# Nanobody variants against a four helix bundle protein from Alcanivorax

The target, an Alcanivorax four helix bundle protein: MQVKGRACCKEVKSLARRYQNLRVWQAAMEMAEAAYGVVTHFPDSERFGLVQQMQRSALSVPSNIAEGYGRGGDVEFRRFLRIARGSLFELETQLIVAERLGYGSRADLEPLIEKVFALLSGMLRKLEGA

The starting nanobody, numbered sequentially along its chain: QVQLVESGGGMVQPGGSLRLSCAASGFTFSYEAMSWVRRAPGKGPEWVSTIFFSDRNKDYADSVKGRFTISRDNAKNTLYLQMNSLKPEDTALYYCAKDGEFRVYDFDYWGQGTQVTVSS

Predicted starting complex, target first:
């Protein structure tokens, strides 16, 4: 049995900034944390190569979501969501490269990337359909 | 159709433990942040805990930190709340809740709830 409707809770722990209430930002933050975990297993020879590049791409996703929200207005938000999506594809490409080089399976990070992609796409459709 | 069915409530003495379960269906469970919300007699809803998309991202109300543990089994589409060191003020109807499409902590969908009663 389910109830549909808006729940109104007085949340003592509601997030301080409104952009943090976006599902896409929360999912992107989790993905970025997971990406940092994944790259710790890469060879030391990649410390300033693929490791650094993947960390930058992973952080760029939630960072651009937050920046687009902060600039105000749907036009800027859409623009930065598309930049975030670009960084997501860059991260995915880097993950595939890492797997082909034998640094590890993409299984731990790929579902998080797919979830972020789905949420970004949904948000872009919402803003374009308005 | 989103369906959330809570179970595992009951009567327990102070200091006791209970484990609540929520069977979920009608959506991709692993894609959702899931929450527990409770309603004590004569009071409005109070957020208890949320588990986000990974097992590492959990949050708890201050009143339950250290005593309650939220967890999920994505293979079984089931959300759990392990409640230890229960107190009389934990007495409430406990709901499993799912957020809406774009925001967390919206609690758009609720089950019917399961009653937890902590008394001597």
């Amino acid at each position: 049995m389910q109830v549909k409707g808006r729940a109104c809770c007085k949340e003592v722990k509601s997030l301080a900034r409104r952009y943090q209430n976006l599902r896409v930002w929360q999912a992107a933050m989790e993905m970025a944390e997971a990406a940092y975990g994944v790259v710790t297993h890469f060879p030391d020879s990649e410390r300033f190569g693929l490791v650094q590049q993947m960390q930058r791409s992973a952080l760029s996703v939630p960072s651009n979501i937050a920046e687009g929200y902060g600039r105000g207005g749907d036009v800027e938000f859409r623009r930065f969501l598309r930049i975030a999506r670009g960084s997501l594809f860059e991260l995915e490409t880097q993950l595939i490269v890492a797997e082909r080089l034998g640094y590890g399976s993409r299984a731990d990070l790929e579902p998080l990337i797919e979830k972020v992609f789905a949420l970004l796409s949904g948000m872009l459709r919402k803003l374009e359909g308005a | 159709q989103v369906q959330l069915v809570e179970s595992g409530g009951g009567m327990v003495q102070p200091g006791g433990s209970l484990r609540l379960s929520c069977a979920a269906s009608g959506f991709t469970f692993s894609y959702e942040a899931m929450s527990w919300v409770r309603r004590a007699p004569g009071k409005g809803p109070e957020w208890v805990s949320t588990i986000f998309f990974s097992d590492r991202n959990k949050d708890y109300a201050d009143s339950v930190k250290g005593r309650f543990t939220i967890s999920r089994d994505n293979a079984k589409n089931t959300l759990y709340l392990q409640m230890n060191s229960l107190k009389p003020e934990d007495t409430a109807l406990y709901y499993c809740a799912k957020d809406g499409e774009f925001r967390v902590y919206d609690f758009d969908y609720w089950g019917q709830g399961t009653q937890v009663t902590v008394s001597s």

Nothing here has been measured, and every structure and outcome comes from computational prediction.

## Across the three CDR loops

What happens when the binder takes F53L and D59W together in CDR2? The variant is predicted to bind far worse than its parent, the starting design, and cannot be placed reliably on the target. Phe53 lies against the target's Gln26, Ala27, Glu30 and Lys115, whereas Asp59 only grazes target Lys13. Leucine may cover that patch less fully than a ring, though the bulky tryptophan could share the blame.

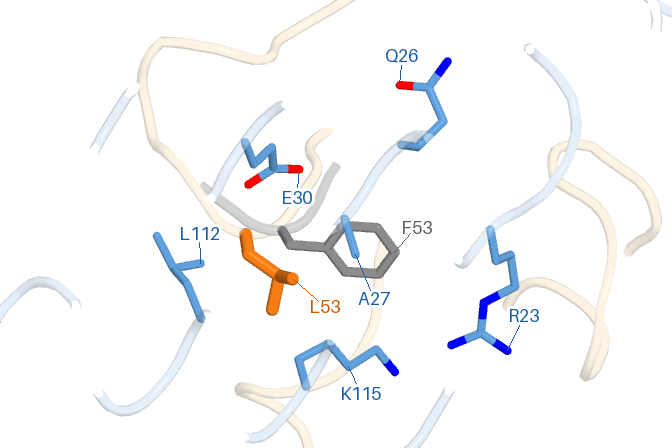
F53L beside target Gln26, Ala27, Glu30 and Lys115, with the old side chain gray, the new one orange and target residues blue. Each close-up shows one of several predicted models, with close polar atoms joined by dashes; only those that persist from model to model count as bonds in the text.

How does CDR3 respond to V104Y with F107N? This pair also underperforms badly in silico, leaving no trustworthy complex. In the parent, Val104 pairs its backbone with target Asn21 and nestles against target Arg23 and Gln26, while Phe107 touches target Cys9. Tyrosine may be too large for valine's place, but the two effects cannot be separated.

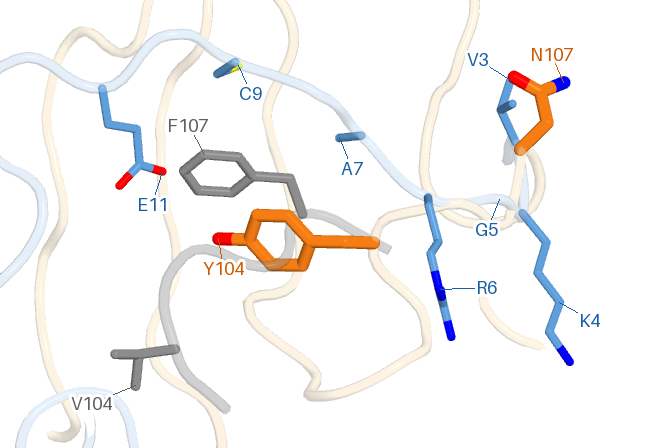
V104Y and F107N laid onto the parent's pose, near target Lys4, Arg6, Cys9 and Glu11.

Does shortening a CDR3 side chain by one carbon, as in E101D, matter? The mutation is predicted to be harmful. Glu101 makes a backbone hydrogen bond with target Arg23, and with aspartate the binder's placement becomes uncertain. The charge is unchanged, so side chain reach or loop shape may be responsible; the contact alone does not explain it.

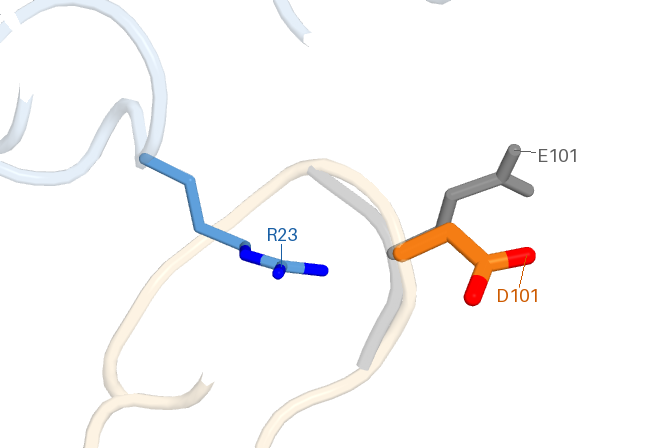
E101D next to target Arg23.

What about Y31H in CDR1 with N57S in CDR2? Predicted binding is much worse, with no dependable structure. Tyr31 rests on target Lys115 and has a backbone hydrogen bond to target Arg23, while Asn57 hydrogen bonds to target Glu30. Both replacements are smaller, and either might fall short of its partner.

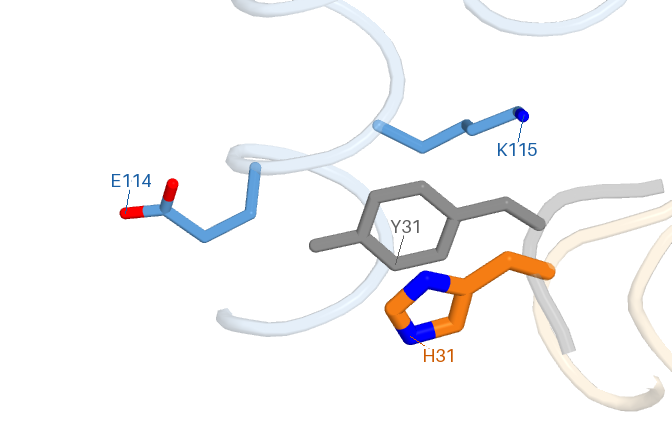
Y31H near target Glu114 and Lys115.

And S54T in CDR2 with F107P in CDR3? This variant outperforms the start in silico and becomes the parent. Thr54 keeps serine's hydrogen bonds to target Glu30 and adds packing against it, plausibly through the extra methyl group. Pro107 touches target Val12, where phenylalanine touched Cys9, and may also stiffen the loop. Either mutation could supply the gain.

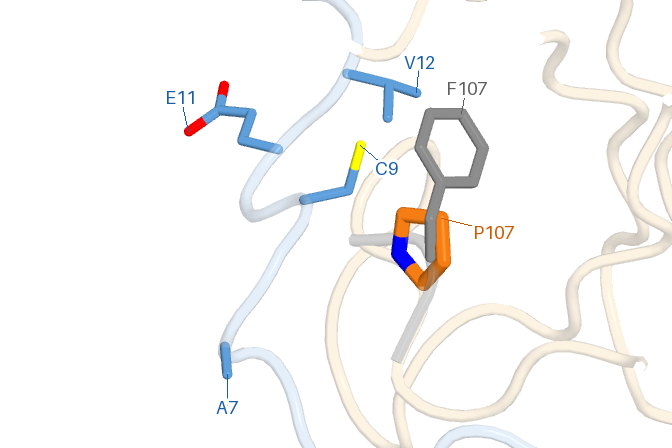
F107P among target Ala7, Cys9, Glu11 and Val12.

## CDR2 beside the target's Gln26 and Glu30

With the target's acidic Glu30 nearby, what does F52R do? It is predicted to be very harmful, and no convincing arrangement emerges. The binder's Phe52 leans on target Gln26. The likely lesson is that a flexible, charged chain cannot replace a flat ring here, even with an opposite charge in the neighborhood.

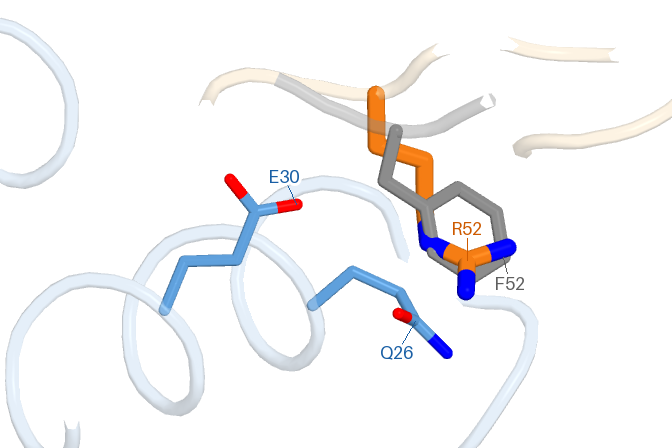
F52R beside target Gln26 and Glu30.

How do T54N and D59H fare together? They underperform the parent in silico. Asn54 still touches and hydrogen bonds to target Glu30, but the backbone hydrogen bond is gone. Asp59 forms a salt bridge with target Lys13 in this parent, whereas His59 finds no lasting partner. The binder's Asn57 and Arg103 also lose packing, and a new contact between its Tyr105 and target Val12 apparently does not compensate.

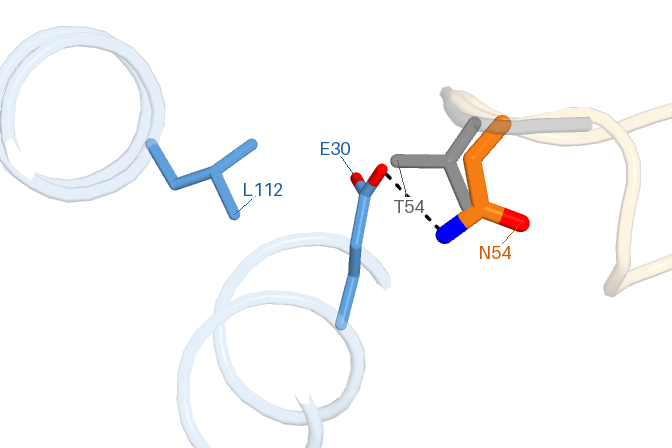
T54N with target Glu30 and Leu112.

What follows from N57Y, combined with D108Q in CDR3? The variant is predicted to bind worse. Tyr57 reaches along the helix to touch both target Glu30 and Glu33, moving its hydrogen bond to the latter. Gln108 loses aspartate's backbone pairing with target Gly5, and the binder's Thr54 and Arg103 lose packing. These losses seem to outweigh the tyrosine's wider reach.

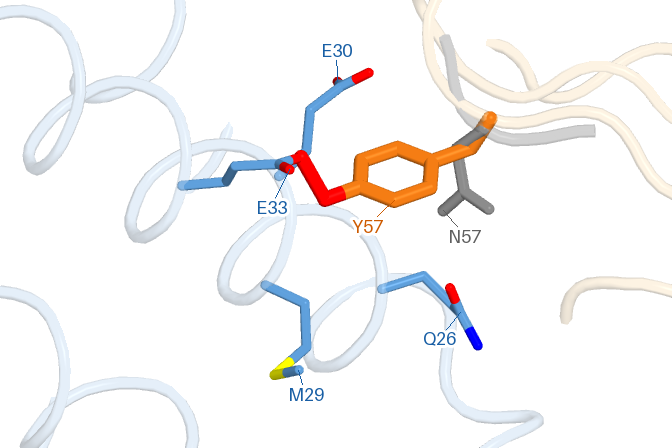
N57Y alongside target Gln26, Met29, Glu30 and Glu33.

## CDR3 and the target's basic residues

What if two salt-bridging residues change at once, through E32D in CDR1 and D106H in CDR3? The pair is predicted to be harmless but brings no clear gain, so the parent stays. Asp32 preserves the bridge to target Arg23 despite being shorter. His106 trades a bridge with target Arg6 for packing against target Glu11, and the binder's Arg103 slips off target Asn21. The Arg6 bridge therefore looks replaceable in this setting.

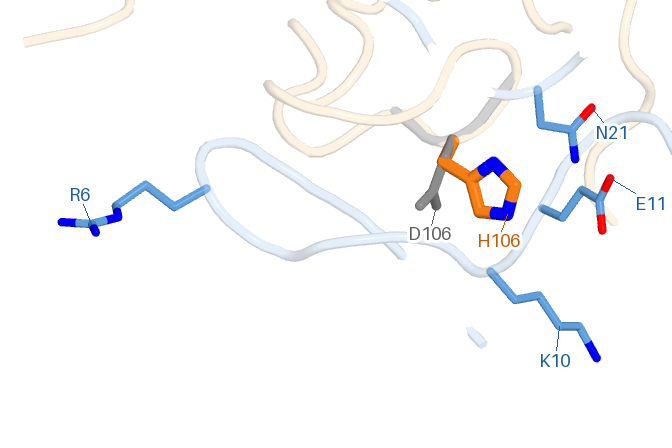
D106H near target Arg6, Lys10, Glu11 and Asn21.

Suppose CDR3 takes F102E and D108F: what then? The variant falls far below the parent in silico and has no well-defined binding mode. Phe102 pairs its backbone with target Arg23 and lies against target Met123 and Lys126, while Asp108 pairs with the backbone of target Gly5. Glutamate might complement the lysine but is a poor partner for methionine. The new ring at position 108 may add its own cost.

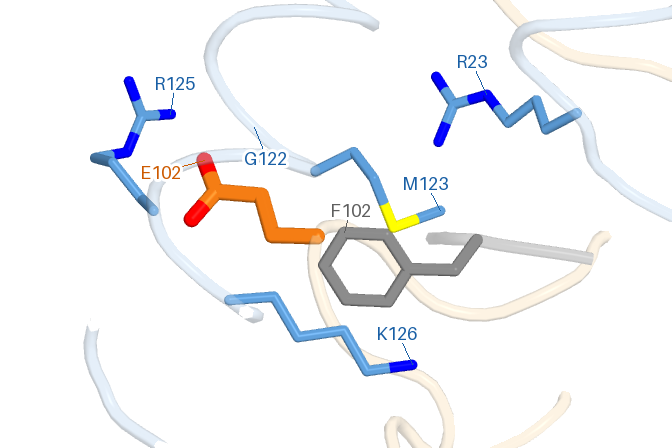
F102E laid onto the parent's pose, near target Arg23, Met123 and Lys126.

Where does D59R in CDR2 with R103S in CDR3 lead? It leads to worse predicted binding. Ser103 removes a positive charge close to target Arg18, but only brushes target Asn21, where arginine packed. Arg59 forfeits the salt bridge to target Lys13, and the binder's Tyr105 leaves target Leu15. Any relief from repulsion appears too small to pay for these losses.

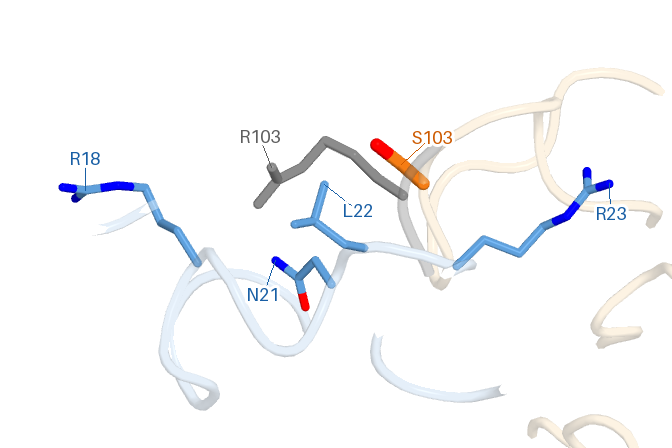
R103S beside target Arg18, Asn21, Leu22 and Arg23.

## Around the target's Lys115 and Glu30

The binder's Phe53 touches target Lys115, so how does F53D perform? It greatly underperforms in silico, and the model cannot settle on a complex. In this parent the ring spans target Arg23, Gln26, Ala27, Glu30 and Lys115. Aspartate offers little nonpolar surface and brings a negative charge near Glu30. Together with the earlier leucine variant, this suggests a need for a broad aromatic side chain.

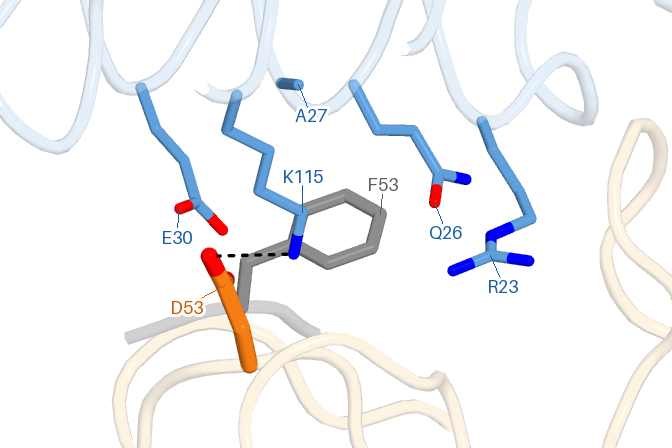
F53D among target Arg23, Gln26, Ala27, Glu30 and Lys115.

Tyr31 in CDR1 touches the same lysine, so how does Y31D perform? This mutation is predicted to be helpful and is carried into the next parent. Asp31 keeps the backbone hydrogen bond to target Arg23 and replaces packing on Lys115 with a salt bridge and a backbone hydrogen bond. The binder's Ser30 loses its own bond to that lysine, while framework Val37 and Trp110 gain contact with target Val12. Charge pairing is the likeliest explanation, and the contrast with position 53 shows how much an acid's surroundings matter.

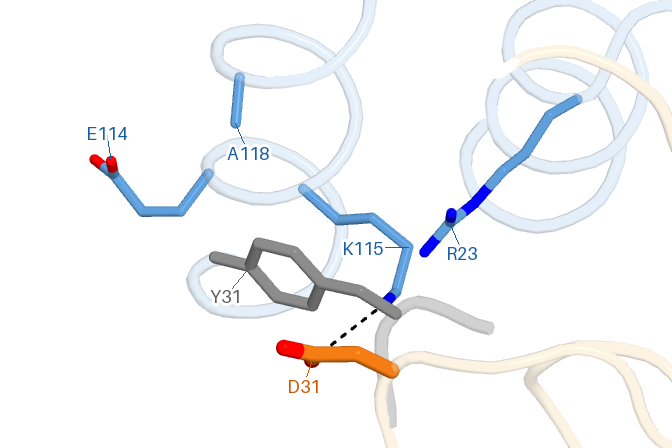
Y31D near target Arg23, Glu114, Lys115 and Ala118.

What comes of D55G in CDR2 and D99G in CDR3, where neither aspartate holds on to the target? The variant is predicted to bind far better and takes over as parent. Gly55 merely skims target Glu30 and Gly99 has no stable partner, so their own contacts do not explain the result. Nearby, the binder's Arg56 gains packing on target Ala34, and Asn57 leaves target Glu30 to hydrogen bond with Glu33; Asp31 loses its backbone bond to target Lys115. Glycine may let the loops settle differently, or shedding negative charge may ease the approach to the acidic helix.

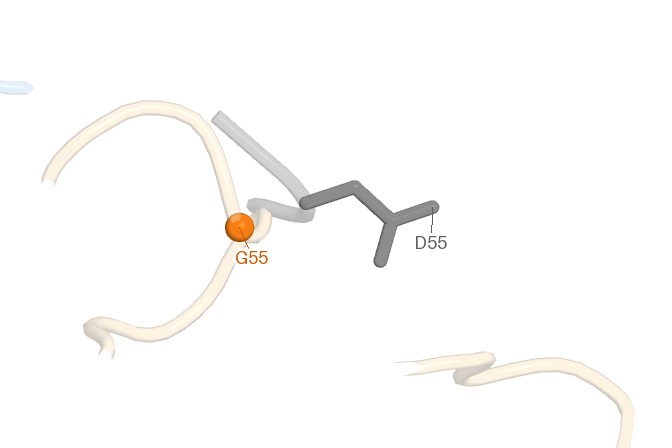
D55G, with no target residue close enough to be drawn.

## CDR3 at the target's Asn21

How does this parent take Y105Q, together with N57Q in CDR2? The combination is predicted to be strongly harmful, and its position on the target is unresolved. Tyr105 now lies against target Arg17 and Asn21, with a backbone hydrogen bond to the latter, while Asn57 bonds to target Glu33. Glutamine removes the ring at one site and lengthens the amide side chain at the other, and either could spoil the fit.

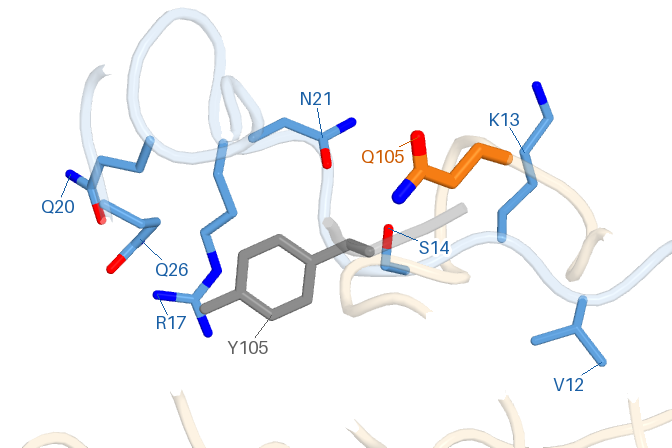
Y105Q laid onto the parent's pose, near target Arg17, Gln20 and Asn21.

What of the closer substitutions Y105F and D108N? They too underperform by a wide margin in silico. The binder shifts, and Phe105 keeps the backbone bond to target Asn21 but packs against target Cys9 instead. Position 108 makes only glancing contact before and after. Although Phe102 gains contact with target Gly122, the binder loses Asp31's bridge to Lys115, Arg56's packing on Ala34 and Glu101's bond to Arg23. Small chemical changes can apparently disturb distant parts of the interface.

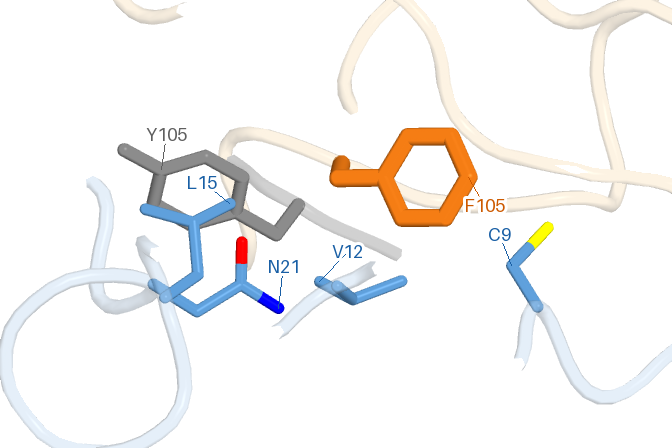
Y105F with the parent laid onto the new pose, near target Cys9, Val12, Leu15 and Asn21.

And if CDR3 receives R103Q and Y105T? Binding is predicted to be far worse, with no reliable geometry to inspect. Both original residues press against target Asn21, and smaller side chains may leave it poorly covered. Every variant replacing Tyr105 fares badly, which points to that tyrosine, although each carries a second mutation.

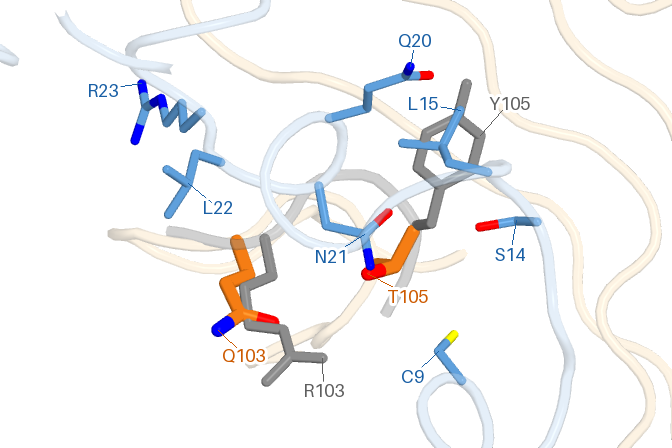
Y105T and R103Q around target Leu15, Gln20, Asn21 and Arg23.

## The whole interface

The best design carries Y31D, S54T, D55G, D99G and F107P, and it far outperforms the start in silico.

Its sequence: QVQLVESGGGMVQPGGSLRLSCAASGFTFSDEAMSWVRRAPGKGPEWVSTIFFTGRNKDYADSVKGRFTISRDNAKNTLYLQMNSLKPEDTALYYCAKGGEFRVYDPDYWGQGTQVTVSS

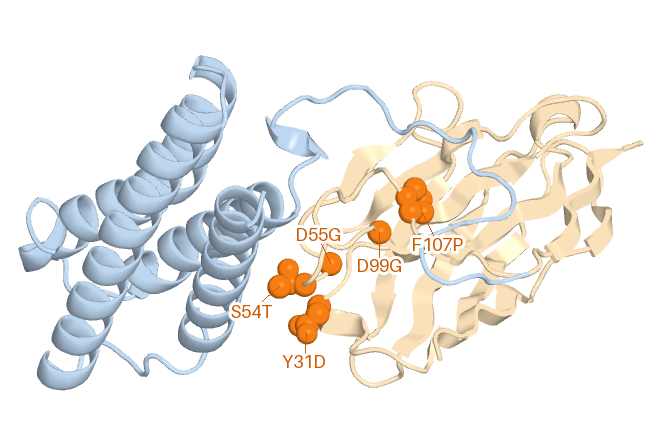
The final complex, with the target pale blue, the binder pale orange and side chains that differ from the start as orange spheres.

What, then, does this target want? The predictions favor aromatic residues against its helices: binder Phe52 on Gln26, Phe53 across the patch from Arg23 to Glu30 and Lys115, and Phe102 on Met123 and Lys126. The evidence is firmest for Phe52 and Phe53, each changed alone. Beside them, the predictions favor acids in CDR1, with Asp31 facing target Lys115 and either glutamate or aspartate at 32 facing target Arg23.

In CDR3, the favored design keeps Glu101, pairs the backbones of Phe102 and Val104 with target Arg23 and Asn21, and lays Tyr105 against target Arg17 and Asn21. In CDR2, it offers Thr54 and Asn57 as hydrogen bonding partners for target Glu30 and Glu33, and Asp59 as a countercharge for target Arg17. Glycines at 55 and 99 are supported only as a pair, as are Thr54 and Pro107.

The predictions argue against putting a charge in place of the CDR2 rings or shortening Glu101. More tentatively, since these changes always come with another, they discourage replacing the binder's Asn57, Asp59, Phe102, Arg103, Val104, Tyr105 or Asp108.